# Fitting a minibinder to a bacterial molybdopterin dehydrogenase

An arginine sits on a helix of this bacterial molybdopterin dehydrogenase, offering a binder both a positive charge and a long stem to pack against. The surrounding site includes a glycine-rich loop and a hydrophobic patch.

The target sequence: MKPASFSFLAPSSLKAVVEAMAEHGEDARILAGGQSLVPLMNLRLSRPEVLISINRCDELDFVRVDDDHLVVGALVRQIDAENHPLVRTECPLLAKALPHVGLPATRNRGTVCGSLAHCDPLAELPAVALALEADLVLTSASGDRVVPAADFFVTDLTTSIEPEEVVAAVRFKRQDPGERSALLEITNGGHSFAVGGVAMRWAMAEGACTMARMAAFGVGSVAQRLVAAEAQLVGSDLGTVAVAAAAALAREEVSPTGDIHADADYRRHFVGVLLERGLLEGEGE

The starting binder, 88 residues long: SRLMELLFELAEDKEFQKKFAKENGMSNELADDFIDPVLDFVLMLIDSMGEEKALELMKKYVEENEDDPKNILANLFRAWVEFVEEKS

The structures are computed, and the binding outcomes are predictions with no affinity measurements behind them.

The binder's third helix supplies most of the starting interface, with Asp36 and Asp40 both pairing with that arginine, the target's Arg109. Each round edits the best binder so far, called the reference, and is judged against it.

## Round 1: Asp33Pro/Met44Ile

Given Asp33Pro/Met44Ile, the model expects diminished binding. Proline at binder position 33 still rests against the target's Phe8 and Arg56 but cannot keep aspartate's salt bridge to the arginine. Ile44 touches the target's His118 and lets go of Gly34. Either loss could matter, and the starting design remains the reference.

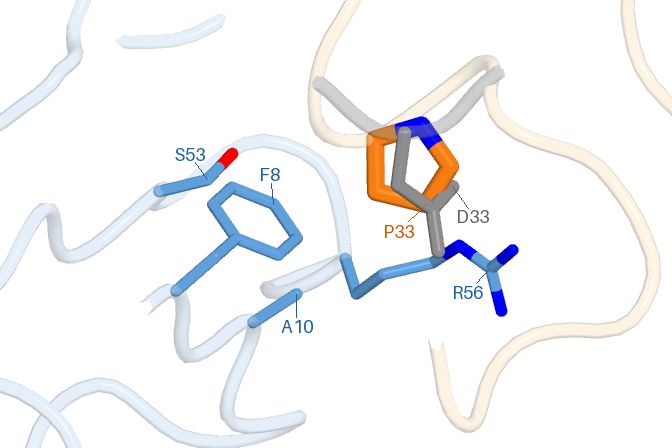
Asp33Pro near Phe8 and Arg56, with the old side chain in gray, the new one in orange and target residues in blue. Throughout, dashed lines are the polar contacts of just the one model drawn; only those that persist from model to model count as bonds in the text.

## Round 2: Phe41Glu/Ile72Leu

Compared with the reference, the binder carrying Phe41Glu/Ile72Leu shows a predicted gain in affinity. Phe41, on the third helix, only packs against the target's Leu37. Glutamate keeps that contact, adds Leu31 and Gly34, and hydrogen bonds to the target backbone at Ala32, Gly33, Gly34 and Leu37. Glycine-rich loops often expose backbone NH groups that suit a carboxylate.

Leu72, on the fifth helix, meets the target's Phe6 as isoleucine did. Glutamate looks the likelier contributor, though this round cannot separate the two. Both edits carry forward.

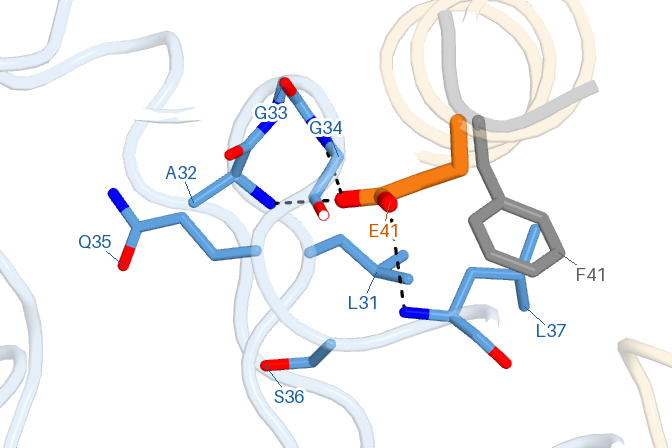
Phe41Glu beside the target stretch from Leu31 to Leu37.

## Round 3: Asp36Glu/Met44Glu

The thing to know about Asp36Glu/Met44Glu is that it weakens the modelled interaction. The binder's longer Glu36 preserves both the salt bridge and the backbone hydrogen bond with the target's Arg109. Glu44 keeps the target's Gly34 but trades methionine's contacts with Gly110 and Ser115 for His118. Tucking a charge there without a salt bridge may be costly. Neither edit is kept.

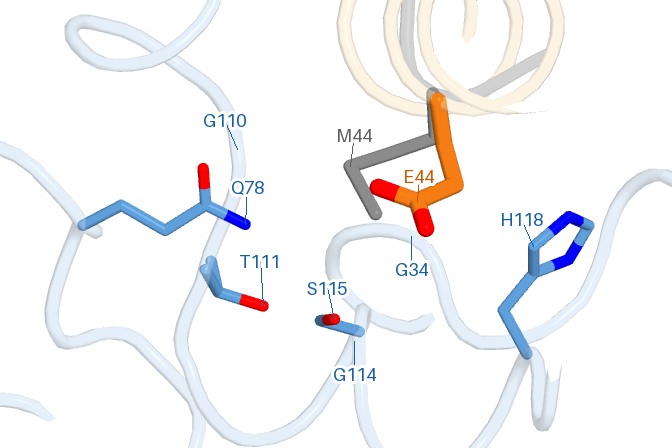
Met44Glu among the target's Gly34, Gly110, Ser115 and His118.

## Round 4: Met44Phe

With Met44Phe in place, predicted binding is weaker than for the reference. The ring retains methionine's contacts with the target's Gly34, Gly110 and Ser115 and adds Gly114. Nearby, however, the binder's Asp40 loses its hydrogen bond to the target's Asn55, and binder Pro37 leaves Ser53. A rigid ring may nudge the helix where flexible methionine adapts, so Met44 stays.

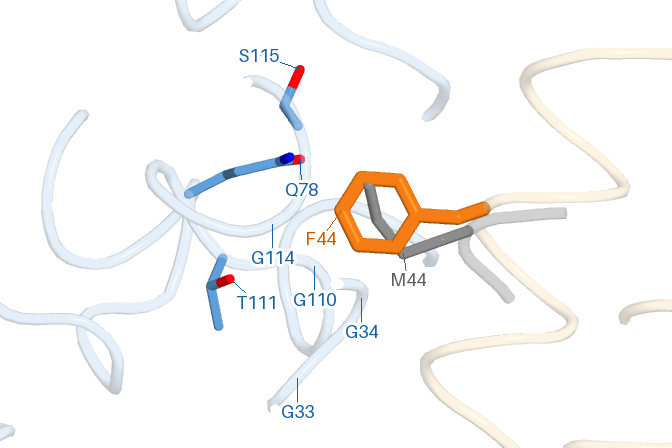
Met44Phe with the target's Gly34, Gly110, Gly114 and Ser115.

## Round 5: Glu41Ile/Asn65Gln

Computed for Glu41Ile/Asn65Gln: weaker binding to the target. Isoleucine covers the same target residues as glutamate, Leu31, Gly34 and Leu37, but its side chain cannot hydrogen bond to their backbone. On the binder's fourth helix, Gln65 only grazes the target's Arg47, which asparagine held by a hydrogen bond. Both edits remove polar contacts, and both are dropped.

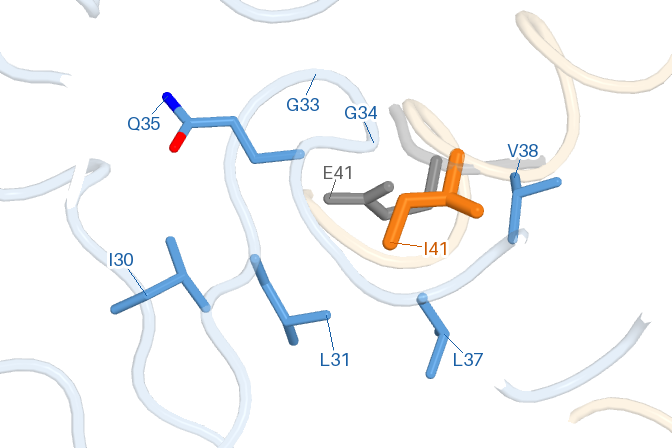
Glu41Ile next to the target's Leu31, Gly33, Gly34 and Leu37.

## Round 6: Met58Phe

Given Met58Phe, the model expects binding to decline. Met58, on the binder's fourth helix, hardly reaches the target's Met41, whereas phenylalanine packs against it. The binder's Leu39 also gains contact with the target's Arg109. These added contacts do not explain the result, and the reference stands.

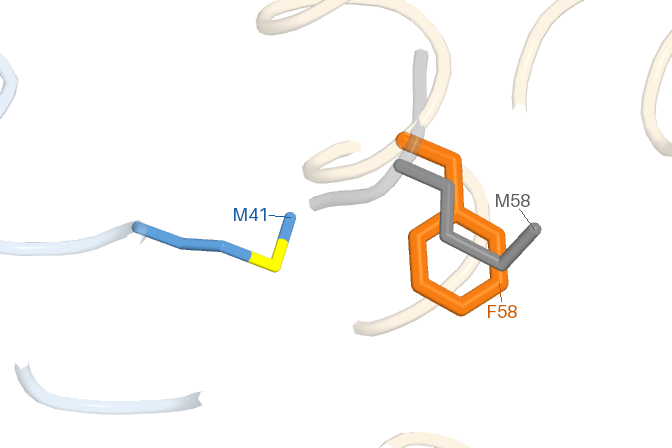
Met58Phe opposite the target's Met41.

## Round 7: Phe34Trp

Relative to the reference, the binder carrying Phe34Trp shows a large predicted loss of affinity. The binder's Phe34 lies against the target's strand residues Phe8 and Leu51. Tryptophan keeps Phe8 but exchanges Leu51 for Phe6. Meanwhile binder Asp33 loses its contact with Phe8, and binder Asn71 its contact with Phe6. The larger ring seems to disturb its neighbors on this patch, and Phe34 stays.

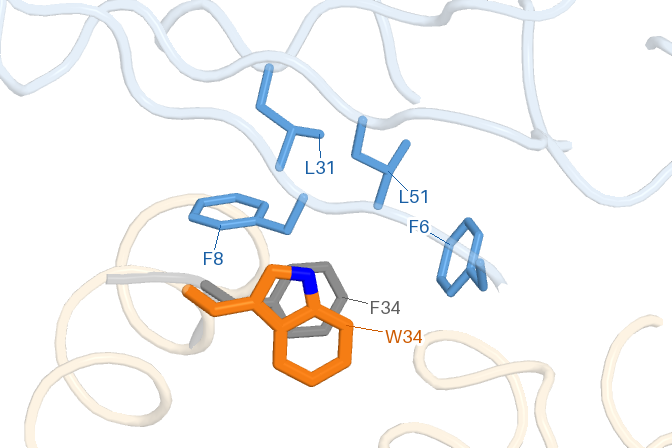
Phe34Trp amid the target's Phe6, Phe8, Leu31 and Leu51.

## Round 8: Glu41Tyr

The main point about Glu41Tyr is that it weakens the predicted interaction. Tyrosine packs on the target's Leu37 and Leu40 and keeps a hydrogen bond to the Leu37 backbone, but the bonds to Ala32, Gly33 and Gly34 disappear. Because this edit comes alone, it is good evidence that the loop prefers a carboxylate to a ring with a hydroxyl. Glu41 remains.

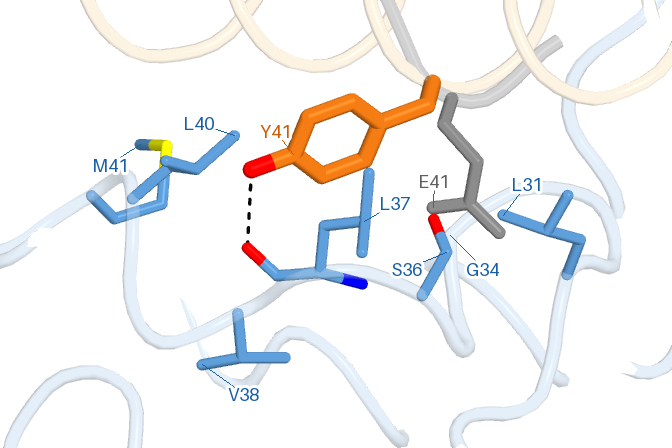
Glu41Tyr with the target's Leu31, Gly34, Leu37 and Leu40.

## Round 9: Pro37Ala

With Pro37Ala in place, binding is predicted to be stronger than for the reference. Alanine keeps proline's contact with the target's Leu31 and gives up Ser53. Elsewhere, binder Met26 now reaches the target's Phe8 and binder Leu72 reaches Ser7, while binder Met4 leaves Thr106.

Proline lacks the backbone NH that a helix uses for hydrogen bonding, so a small, helix-friendly alanine may let the third helix settle more comfortably. This design becomes the reference.

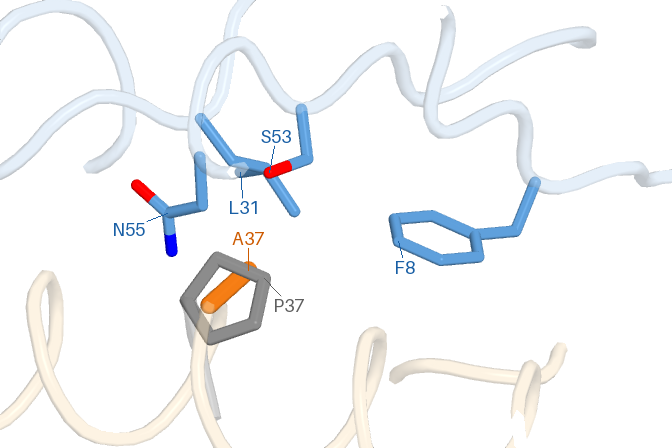
Pro37Ala near the target's Phe8, Leu31, Ser53 and Asn55.

## Round 10: Glu41Phe/Leu72Ile

Computed for Glu41Phe/Leu72Ile: looser binding. This undoes round 2 while keeping Ala37. Phenylalanine touches the target's Leu37 and Val38 but forfeits glutamate's backbone hydrogen bonds, and Ile72 holds the target's Phe6 without Ser7. The binder's Asp40 also loses its bond to the target's Asn55. The round 2 pair evidently still matters in the model, and it stays.

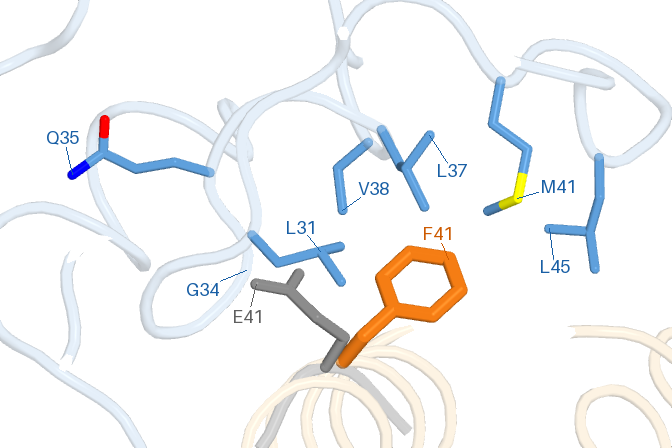
Glu41Phe beside the target's Leu31, Gly34, Leu37 and Val38.

## Round 11: Asn71Gln

Given Asn71Gln, the model expects reduced binding. This binder loop position rests on the target's Phe6 with either amide, and binder Glu41 even gains a hydrogen bond to the backbone of the target's Ser36. The contacts offer no clear reason for the decline. Asn71 is retained.

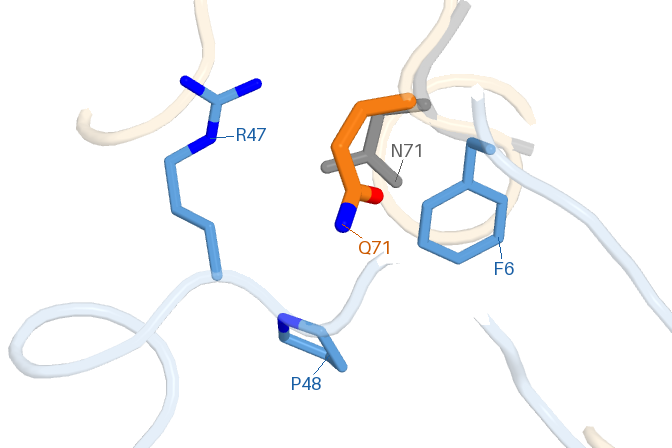
Asn71Gln near the target's Phe6, Arg47 and Pro48.

## Round 12: Phe34Leu/Leu73Phe

Set against the reference, the binder carrying Phe34Leu/Leu73Phe shows a predicted drop in affinity. Leu34 keeps the target's Phe8 but no longer reaches Leu51. On the binder's fifth helix, leucine at 73 touches only the target's Leu40, while phenylalanine also spreads over Leu31, Leu37 and Leu51. Moving the ring from one helix to the other apparently makes a poorer fit despite this broad coverage. Neither edit carries forward.

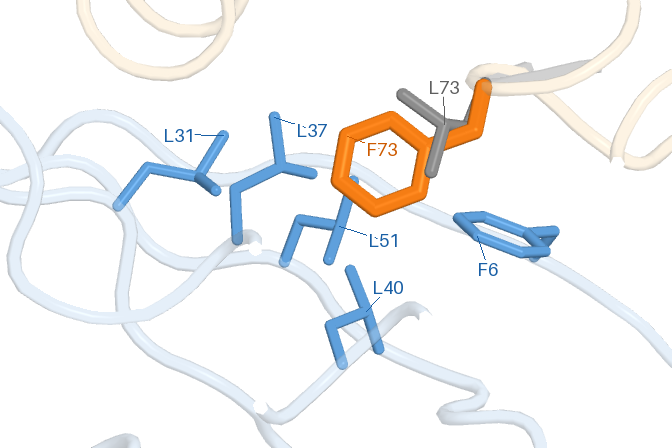
Leu73Phe among the target's Leu31, Leu37, Leu40 and Leu51.

## Round 13: Phe34Tyr/Asp40Phe

What to know about Phe34Tyr/Asp40Phe is that it greatly weakens the modelled interaction. Tyr34 keeps the target's Phe8 and Leu51 and adds Leu31. Phe40 packs against the target's Gly33, Arg109 and Gly110, but sacrifices aspartate's salt bridges to Arg77 and Arg109 and its hydrogen bond to Asn55. The binder's Asp36 also loses its backbone bond with Arg109.

Removing an acid from between two arginines is the likelier culprit, although tyrosine may contribute. The reference is unchanged.

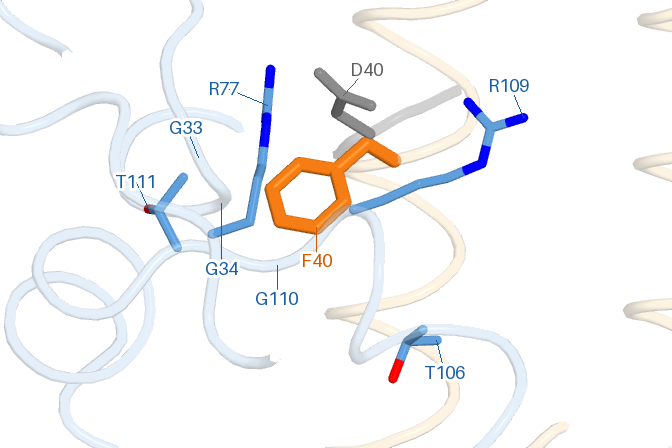
Asp40Phe with the target's Gly33, Arg77, Arg109 and Gly110.

## Round 14: Glu41Tyr/Asp47Glu

With Glu41Tyr/Asp47Glu in place, predicted binding falls below that of the reference. Tyrosine again abandons the target's glycine-rich loop, this time hydrogen bonding to the Leu40 backbone. Binder Glu47 keeps aspartate's packing and its hydrogen bond to the target's Thr106, but loses the bond to the Leu103 backbone. Since tyrosine is unfavorable alone in round 8, any cost of Glu47 is uncertain. Both are discarded.

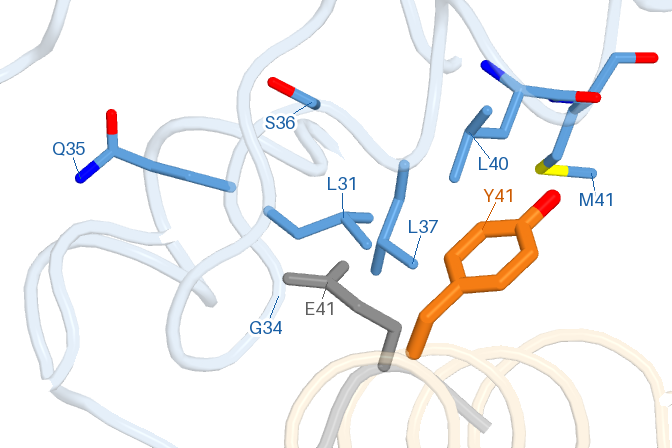
Glu41Tyr alongside the target's Gly34, Leu37, Leu40 and Met41.

## Round 15: Asp33Tyr

Computed for Asp33Tyr: weaker binding than the reference. Tyrosine lies across the target's Phe8, Ala10 and Arg56, but aspartate's salt bridge to Arg56 is gone, as is the one from binder Glu29. Together with round 1, this suggests that charge pairing is worth more here than extra packing. Asp33 stays.

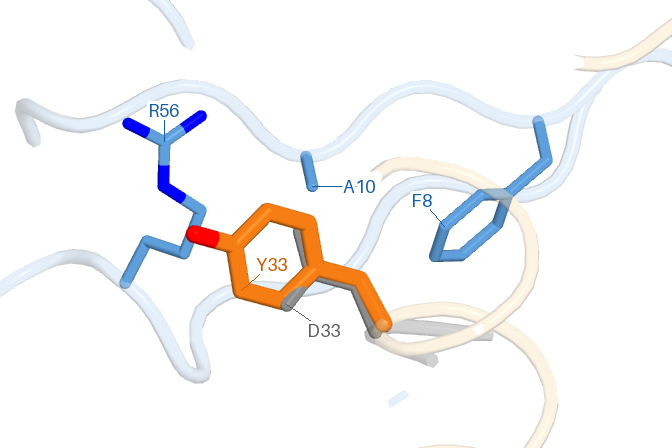
Asp33Tyr against the target's Phe8, Ala10 and Arg56.

## Round 16: Met4Gln/Glu29Arg

Given Met4Gln/Glu29Arg, the model expects binding to suffer. On the binder's first helix, Gln4 swaps methionine's packing on the target's Leu103 for a hydrogen bond to Thr106, and binder Asp47 loses its bond to the Leu103 backbone. Arg29 replaces a salt bridge to the target's Arg56 with a nearby like charge. Repulsion is a plausible cause, though not an isolated one, and neither edit is kept.

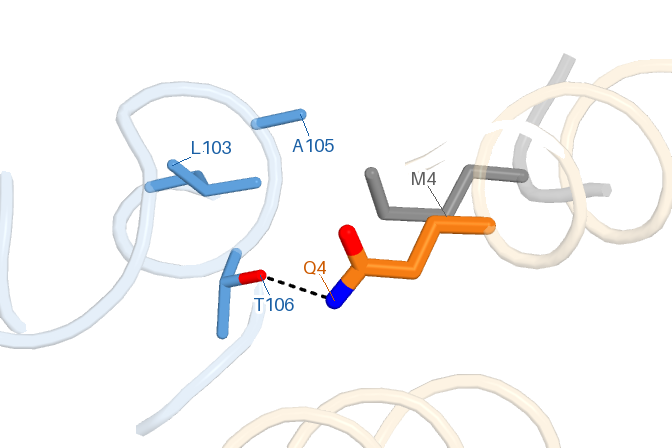
Met4Gln near the target's Leu103, Ala105 and Thr106.

## Round 17: Leu30Gly/Ala37Arg

Compared with the reference, the binder carrying Leu30Gly/Ala37Arg shows a severe predicted loss of affinity. The model cannot place it on the target with confidence, so there are no new contacts to interpret. In the reference, Leu30 rests on the target's Phe8 and Ala37 on Leu31. Glycine removes a hydrophobic side chain and may loosen the helix, while arginine may be too bulky for alanine's spot. Both are dropped.

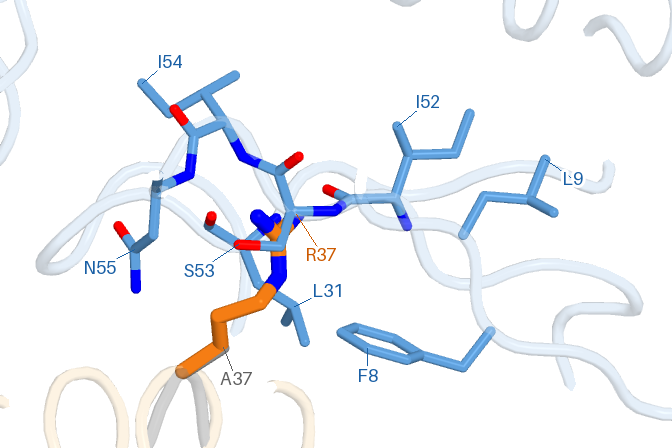
Ala37Arg laid onto the earlier design's pose, with the target's Phe8, Leu31, Ser53 and Asn55.

## The resulting binder

The best design comes from round 9 and carries Pro37Ala/Phe41Glu/Ile72Leu. It is predicted to bind far better than the starting design, with a confidently modelled interface.

Its sequence: SRLMELLFELAEDKEFQKKFAKENGMSNELADDFIDAVLDEVLMLIDSMGEEKALELMKKYVEENEDDPKNLLANLFRAWVEFVEEKS

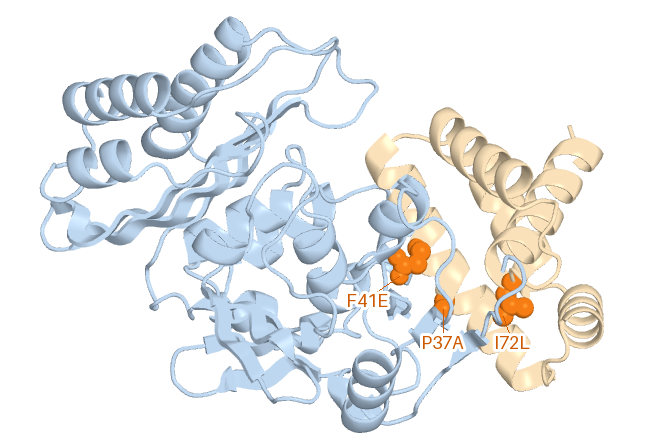
The final complex, with the target in pale blue, the binder in pale orange and side chains that differ from the start as orange spheres.

## What this target wants

The predictions favor a binder helix lined with well-placed acids. Glu41 meets the backbone of the target's glycine-rich loop, Asp36 and Asp40 pair with Arg109, and Asp40 also engages Arg77. Glu29 and Asp33 answer the target's Arg56, while Asp47 bonds to its Leu103 backbone and Thr106. The case for an acid is clearest at binder positions 41 and 33, where single edits test it.

Between the acids, the model favors nonpolar side chains of the appropriate size: small alanine at 37 against the target's Leu31, flexible methionine at 44 by Gly34 and Gly110, and phenylalanine at 34 on Phe8 and Leu51. The binder's Leu30 and Leu72 extend that packing over the target's Phe8 and Phe6.

The predictions argue against proline in this helix, against trading its acids for hydrophobic groups and, more tentatively, against positive charge facing Arg56. Larger rings at binder positions 34, 44 and 58 also lower predicted binding, even when they touch more of the target.